Scientist: What surface of the target does the binder cover?

Colleague: A mostly helical face, with charged and hydrophobic side chains and a loop arginine, on a helix-turn-helix DNA binding domain protein from unclassified Caudoviricetes. Every structure and binding change here is a computational prediction, not an observation.

Scientist: The target sequence is: MAPTESEIALSHTIDDYERRIGPGLRSARMVDSVIADLRHAIEHGRTDAALHLLASLDRSNQRVIEALKAPSRTI

The starting antibody Fv, numbered sequentially along each chain, is: VH: EVQLVESGAEVKKPGSSVKVSCKASGGTFSNVIITWVRQAPGQGLEWVGGFNSKKGATNYAQKFQGRVTITADESTSTAYMELTSLTSEDTAVYYCARLNMNPKEYEIPWGQGTLVTVSS VL: DIQLTQSPSSLSASVGDRVTITCQASQDVYVMLNWYQQKPGKAPNLLIYDAFDLQTGVPSRFRGSGSGTDFTFTISSLQPEDIATYYCQQIQDGRWTFGQGTRLEIK

A model of the two together, with the target as the first chain:
Amino acid sequence: MAPTESEIALSHTIDDYERRIGPGLRSARMVDSVIADLRHAIEHGRTDAALHLLASLDRSNQRVIEALKAPSRTI
Amino acid sequence: EVQLVESGAEVKKPGSSVKVSCKASGGTFSNVIITWVRQAPGQGLEWVGGFNSKKGATNYAQKFQGRVTITADESTSTAYMELTSLTSEDTAVYYCARLNMNPKEYEIPWGQGTLVTVSS
Amino acid sequence: DIQLTQSPSSLSASVGDRVTITCQASQDVYVMLNWYQQKPGKAPNLLIYDAFDLQTGVPSRFRGSGSGTDFTFTISSLQPEDIATYYCQQIQDGRWTFGQGTRLEIK
């Protein structure tokens, strides 16, 4: 059974959404994890860990920003 | 881009010492950690120790404490690792690596490795 | 010193397969865990730093995840050039340790 015109349009929309949002969402989830670890490192006086976590947080945030700025057009 | 070139292969007798050099080009040894990692034939990677060039401080793996000395000469951009009281278990390739102390500039170039063979 | 245990010690997979390697630390290393690829006769090559981040020039099929004590390295679609031994490495407190390595072969 061939897909309907509506099913094709929906599949295309889902594919575009996953391409645009997936990387950003993964980066945003990493930010959450990094924040929790950063709090723990600070509470335990782990300065080296805290600096690495801050650098990781910055990189993850930049990836979220880049994902949100990605063009929605294909081709 | 930083390149690390190590000194040539060495053959040593048990009980002697070896000093491996690591020269950086395309970068400095300021504000870096110079580290040494070895790999015995067919085995995994084993950290030997490191030198913090800003603080002039060293940190050695417990296994090597008392037998290893890591130094650096910033004027020649060259780091050295000296290992004493050699045994056949010290036969390995010795790599140097350079870590920038700023985690935002995360690059770790490695040297090509120096084979040290300890045999009677 | 912090110990790192990789699993598996070796594996074989086909081109196109998803490959997963795990690394467990004996104590909390936060995100300070790296992944290296080493081919015979060559120095280790950094692929992933601070658990998640791809080094410049590393293909996007390589991915890392985890924090604390449990870490995962994944190749989403194995390529012929990925034959190597893979190591995890922690750098907490300026003291490095490496996992025992995982030898990856392609069938």

Is predicted binding impaired by VL G94V, in CDR-L3?

Colleague: Yes, impaired. Valine restricts a backbone that glycine leaves flexible, which may matter. But neither the starting design nor this mutant can be placed reliably on the target, so contacts offer no explanation. We keep the start.

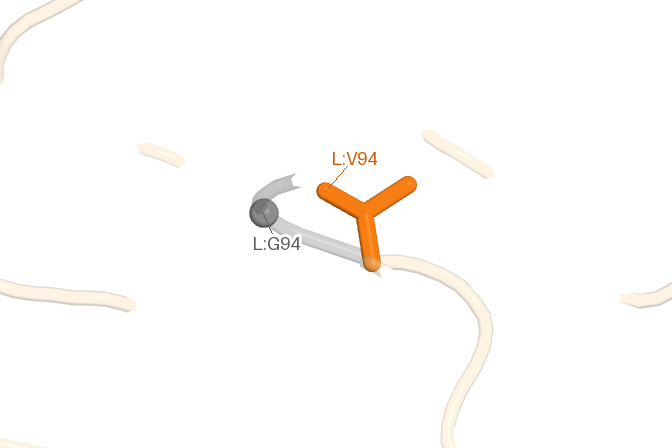
VL G94V, with no target residue near enough to draw; close-ups show old side chains gray, new ones orange and target residues blue. Dashes in these pictures mark polar contacts in a single prediction; the description keeps to bonds found in a majority of the models.

Scientist: Is the VL D50Y mutant, changed in CDR-L2, a weaker or stronger partner in the predictions?

Colleague: Weaker, it appears. A small acid becomes a bulky, neutral aromatic. Either the charge or the size could be responsible, but the binding position remains uncertain.

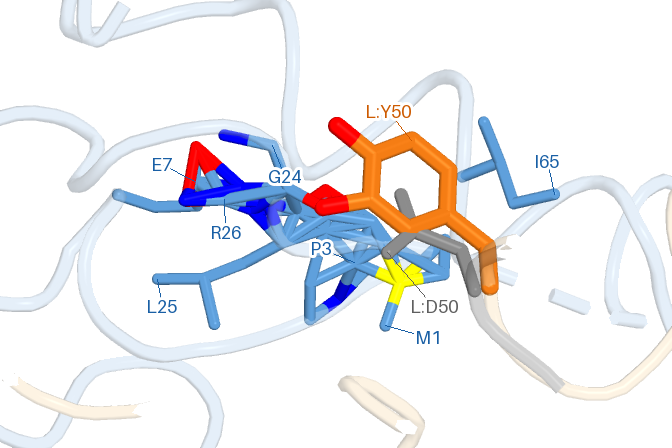
VL D50Y, with the old binder laid onto the new pose, near target residues including Gly24, Leu25 and Arg26.

Scientist: Does VL D50E confer improved recognition in the model?

Colleague: No, predicted recognition worsens. Glutamate keeps the charge and adds a methylene, so charge alone seems insufficient and aspartate's shorter reach may matter. There is still no trustworthy pose to check that against.

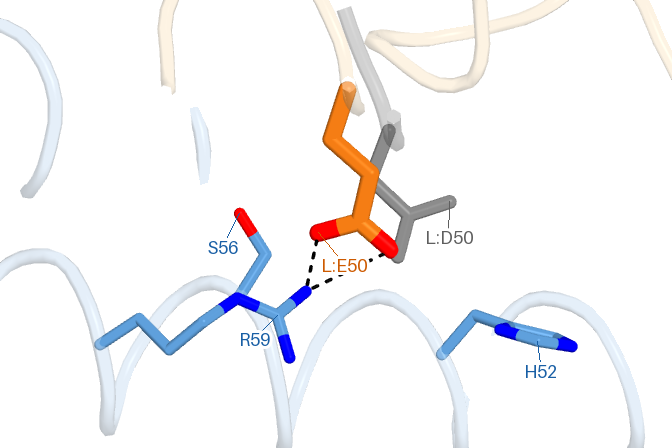
VL D50E with target His52, Ser56 and Arg59.

Scientist: Describe the change in predicted affinity from VL Y30Q+D50W+F52L.

Colleague: It falls. The mutant removes aromatic rings from CDR-L1 and CDR-L2 and replaces Asp50 with the largest side chain of all. With the mutations combined and the docking unresolved, I can't divide the blame.

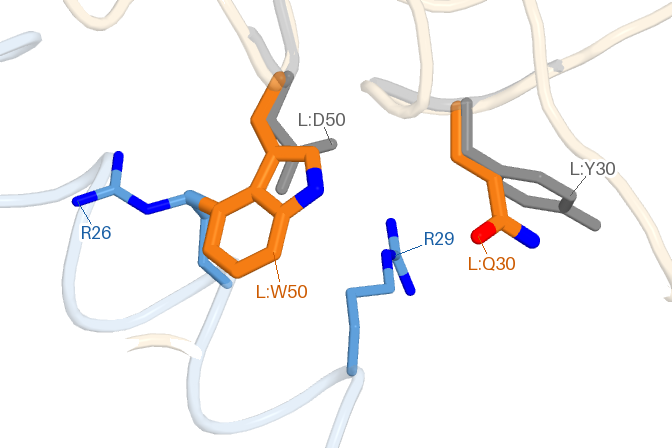
VL Y30Q and D50W, with the old binder laid onto the new pose, near target Arg26 and Arg29.

Scientist: Does modelled binding survive VL D28E+Y30T+D50N intact?

Colleague: No, it weakens. In CDR-L1, an acid lengthens and a ring gives way to a small polar group, while position 50 keeps roughly its shape but loses its charge. Any of these could contribute, and no dependable contacts distinguish them.

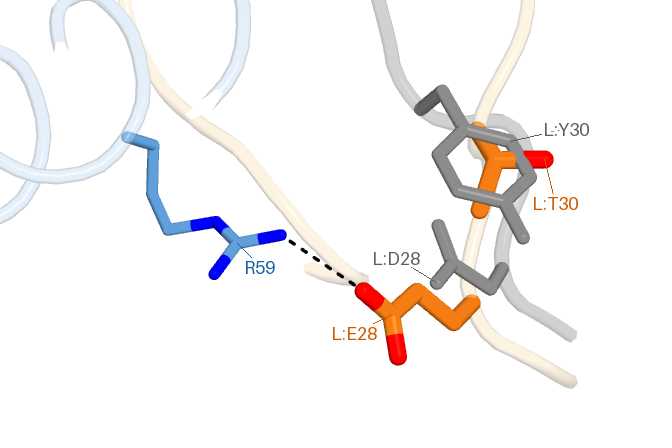
VL Y30T and D28E, with the old binder laid onto the new pose, near target Arg59.

Scientist: Is predicted binding impaired by VL I91G, in CDR-L3?

Colleague: No, it's about the same, despite the loss of a whole hydrophobic side chain. Since neither version settles on the target, that says little about Ile91's role in a formed interface. The start remains the best design so far.

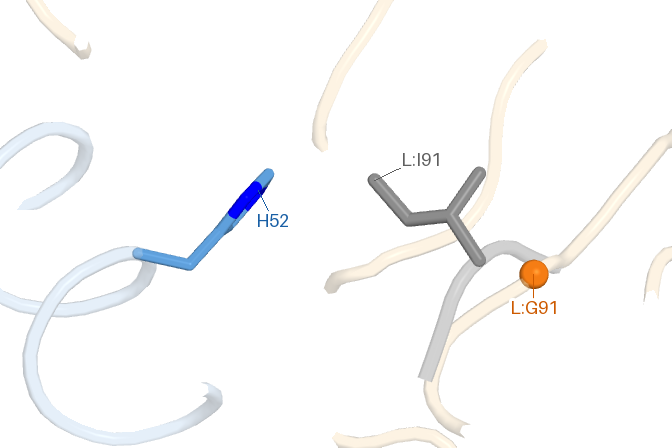
VL I91G with target His52.

Scientist: Is the VH K54I mutant, changed in CDR-H2, a weaker or stronger predicted partner?

Colleague: Stronger, it appears, and it becomes the best design so far. The antibody now takes a credible position on the target, yet Ile54 makes no consistent contact, so its contacts don't explain the gain. Removing a positive charge may help against an arginine-rich target, but that is an inference.

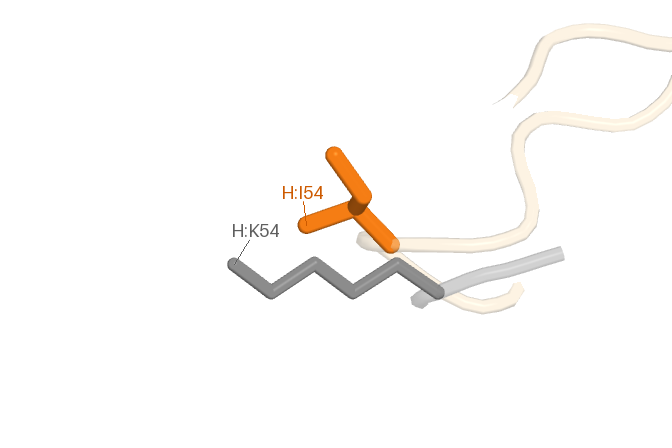
VH K54I, with the old binder laid onto the new pose and no target residue near enough to draw.

Scientist: On that background, does VL Y30W+D50P+F52L improve modelled recognition?

Colleague: No, it worsens sharply, and the pose becomes unreliable. Before the change, VL Tyr30 nestles against the target's Asp37, His40, Ala41, Arg46, Ala49 and Leu53, hydrogen bonding to His40 and Arg46. VL Asp50 rests against and hydrogen bonds to target His52 and forms a salt bridge with Arg59, while VL Phe52 covers target Met30 and Val34. Tryptophan lacks tyrosine's hydroxyl, proline cannot form a salt bridge, and leucine offers less surface, so each could cost something.

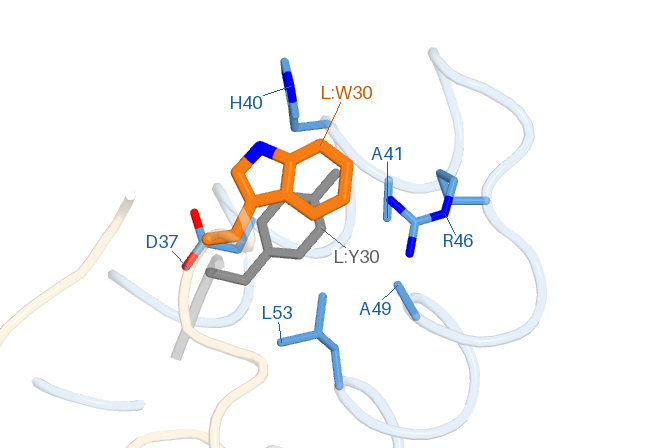
VL Y30W with target Asp37, His40, Ala41, Arg46, Ala49 and Leu53.

Scientist: Describe the change in predicted affinity from VL Q92A, in CDR-L3.

Colleague: Predicted affinity falls. Gln92 hydrogen bonds to the target's loop residue Arg46, and alanine's methyl cannot do that. The mutant no longer docks convincingly, suggesting that the bond helps hold this version in place.

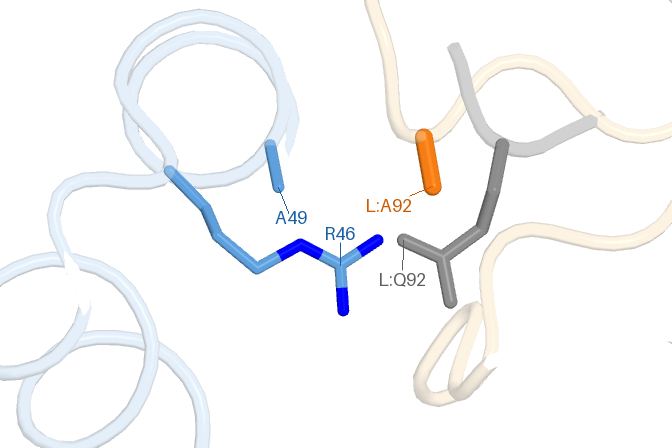
VL Q92A with target Arg46 and Ala49.

Scientist: Does predicted binding survive VL Y49H+D50F+D53E intact?

Colleague: No, it weakens greatly, with no clear pose left. VL Tyr49, a framework residue, lies against target Arg59. Asp50 pairs with that same arginine, and Asp53 in CDR-L2 forms salt bridges with target Arg59 and Arg63. Shrinking the ring, removing one acid and lengthening the other probably spoils the fit to this basic patch, though no mutation is isolated.

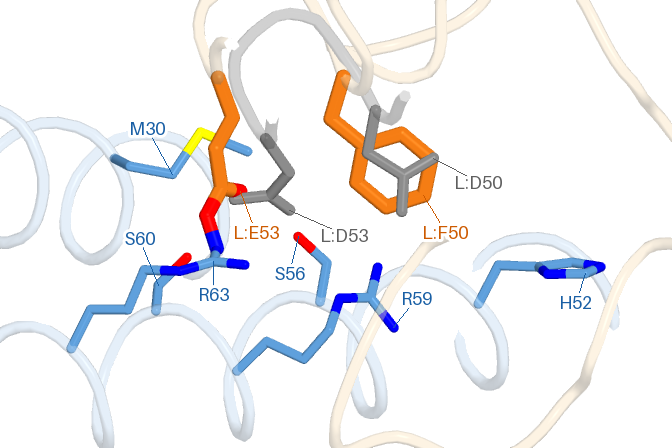
VL D50F and D53E with target residues including His52, Ser56, Arg59 and Arg63.

Scientist: Is modelled binding impaired by VH K55L+K104P together with VL Q92A?

Colleague: Not at all; it's enhanced, and all three mutations carry forward. In CDR-H2, Lys55 gives up a salt bridge with target Asp48, and Leu55 lies against Thr47, Asp48 and Leu51. In CDR-H3, Lys104 has no lasting contact, whereas Pro104 grazes target Arg59 and Gln62. VL Ala92 loses glutamine's hydrogen bond and only brushes target Arg46, Asp48 and Ala49.

The interface also shifts. VH Met101 now meets target Leu51 and His52, and its backbone hydrogen bonds to Arg59. Target His52 loses its contact with VH Tyr106 and its hydrogen bond with VL Asp50, and target Asp37 loses its bond to the VL Val31 backbone.

Q92A alone is unfavorable, so the VH pair apparently offsets it or changes its setting. Better hydrophobic cover of target Leu51 is a plausible reason, but neither VH mutation can take sole credit.

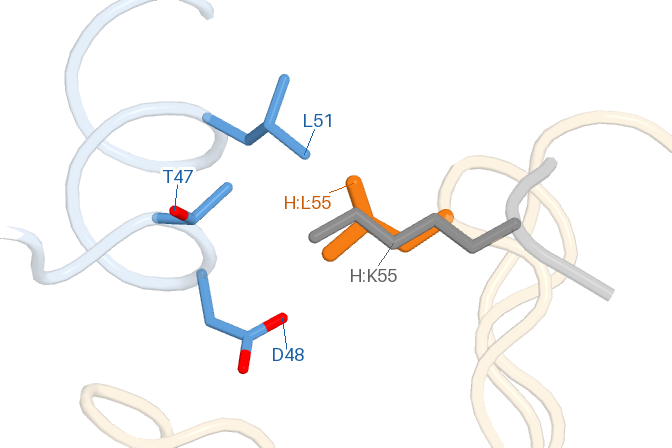
VH K55L, with the old binder laid onto the new pose, beside target Thr47, Asp48 and Leu51.

Scientist: Is the VH N102T mutant, changed in CDR-H3, a weaker or stronger predicted partner?

Colleague: Apparently neither, so Asn102 stays. Neither small polar side chain engages the target consistently. The backbone hydrogen bonds from VH Met101 and Glu105 to target Arg59 disappear, which suggests they contribute little.

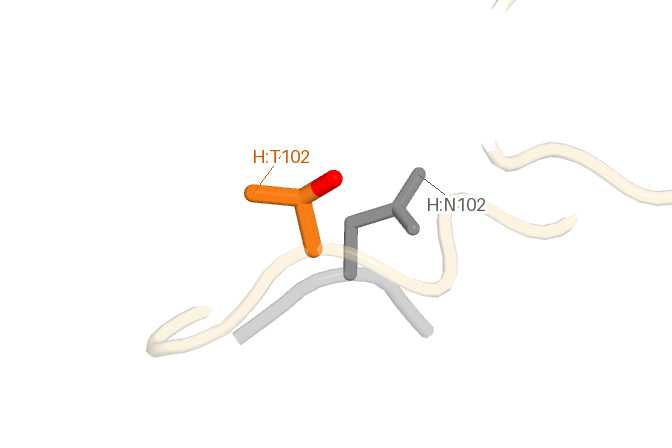
VH N102T, with no target residue near enough to draw.

Scientist: Does VL I91Y+A92R+G94K confer improved recognition in the model?

Colleague: No, predicted recognition is much worse, and the placement becomes doubtful. VL Ile91 sits against target His52, Ala92 skims Arg46, Asp48 and Ala49, and Gly94 just reaches Asp48. Larger side chains may crowd this close approach, and the added positive charges could repel target Arg46 despite the nearby Asp48.

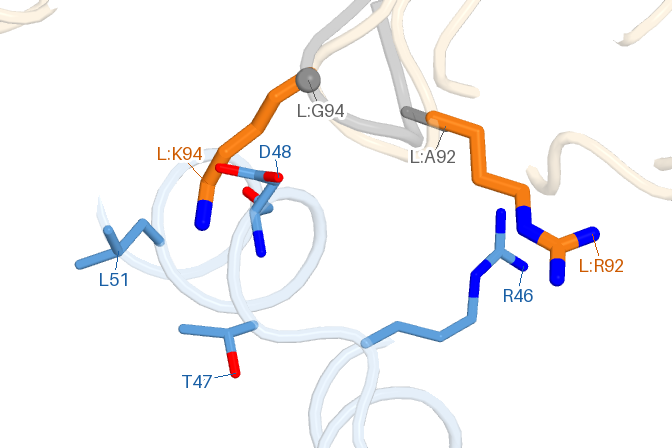
VL A92R and G94K, with the mutant laid onto the earlier pose, beside target Arg46, Thr47, Asp48 and Leu51.

Scientist: Describe the change in predicted affinity from VH L55D+E105G with VL D50F.

Colleague: It falls steeply, leaving no convincing pose. VH Asp55 would put a charge where leucine covers target Leu51, next to the like-charged Asp48. VH Glu105 bonds to target Arg59 through its backbone, which glycine could loosen. VL Phe50 can supply neither aspartate's hydrogen bond, now to target Ser56, nor its salt bridge with Arg59. All are plausible costs, but they can't be separated.

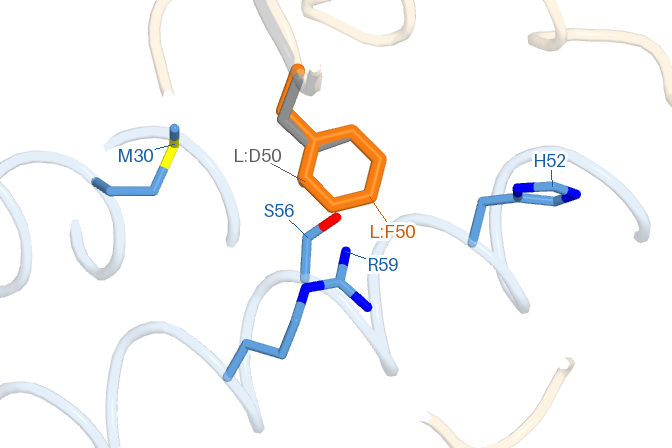
VL D50F, with the mutant laid onto the earlier pose, beside target Met30, His52, Ser56 and Arg59.

Scientist: Does predicted binding survive VL M32L, in CDR-L1, intact?

Colleague: Yes, and it improves, so Leu32 is kept. Both side chains lie against target Ala49, His52 and Leu53. Branched, less flexible leucine may fit that largely hydrophobic spot better, though the unchanged partners don't establish why. The gain comes despite VH Pro103 leaving target Ala55, and VH Met101 and Glu105 losing their backbone bonds to Arg59.

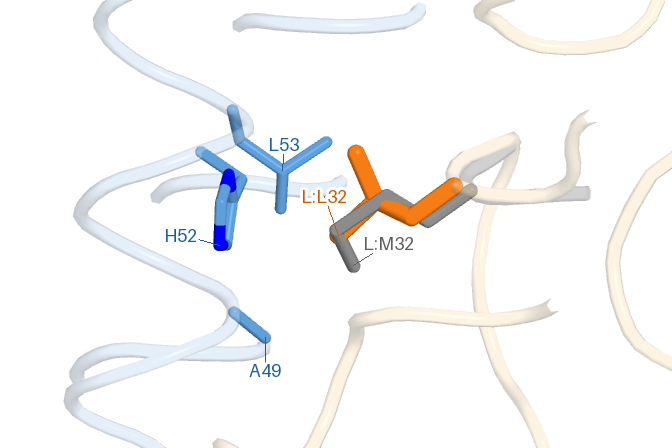
VL M32L with target Ala49, His52 and Leu53.

Scientist: Which design is best overall?

Colleague: The one combining VH K54I+K55L+K104P with VL M32L+Q92A. It is predicted to bind far better than the start, with moderate confidence in the interface.

Its sequence is: VH: EVQLVESGAEVKKPGSSVKVSCKASGGTFSNVIITWVRQAPGQGLEWVGGFNSILGATNYAQKFQGRVTITADESTSTAYMELTSLTSEDTAVYYCARLNMNPPEYEIPWGQGTLVTVSS VL: DIQLTQSPSSLSASVGDRVTITCQASQDVYVLLNWYQQKPGKAPNLLIYDAFDLQTGVPSRFRGSGSGTDFTFTISSLQPEDIATYYCQQIADGRWTFGQGTRLEIK

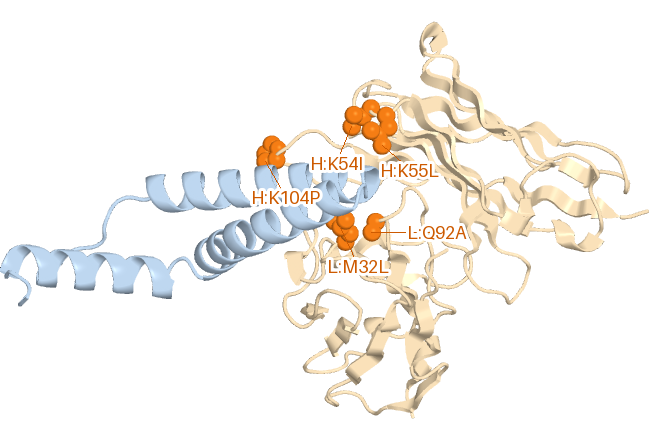
The final complex, with the target pale blue, the binder pale orange and side chains that differ from the start as orange spheres.

Scientist: What does this target want from a binder?

Colleague: The predictions favor hydrophobic side chains over its middle. VH Ile54, Leu55 and Met101 all reach target Leu51 in the final model. VH Met101 and VL Ile91 meet target His52, and VL Leu32 covers Ala49, His52 and Leu53. VL Tyr30 supplies a broad ring and a hydrogen bond to target His40, while VL Phe52 rests on Met30.

The target's arginines appear to suit short acids and tyrosines. VL Asp50 pairs with Arg59 and hydrogen bonds to Ser56, VL Asp53 pairs with Arg63, VL Tyr49 hydrogen bonds to Arg63, and VH Tyr106 leans on Arg59. Backbone hydrogen bonds join VL Asp28 to target Arg46 and VL Ala92 to target Ala49.

The predictions argue most consistently against replacing VL Asp50, even with glutamate. On evidence largely from combined mutations, they also disfavor replacing VL Tyr30, putting an acid at VH position 55, and filling CDR-L3 with bulky or basic side chains.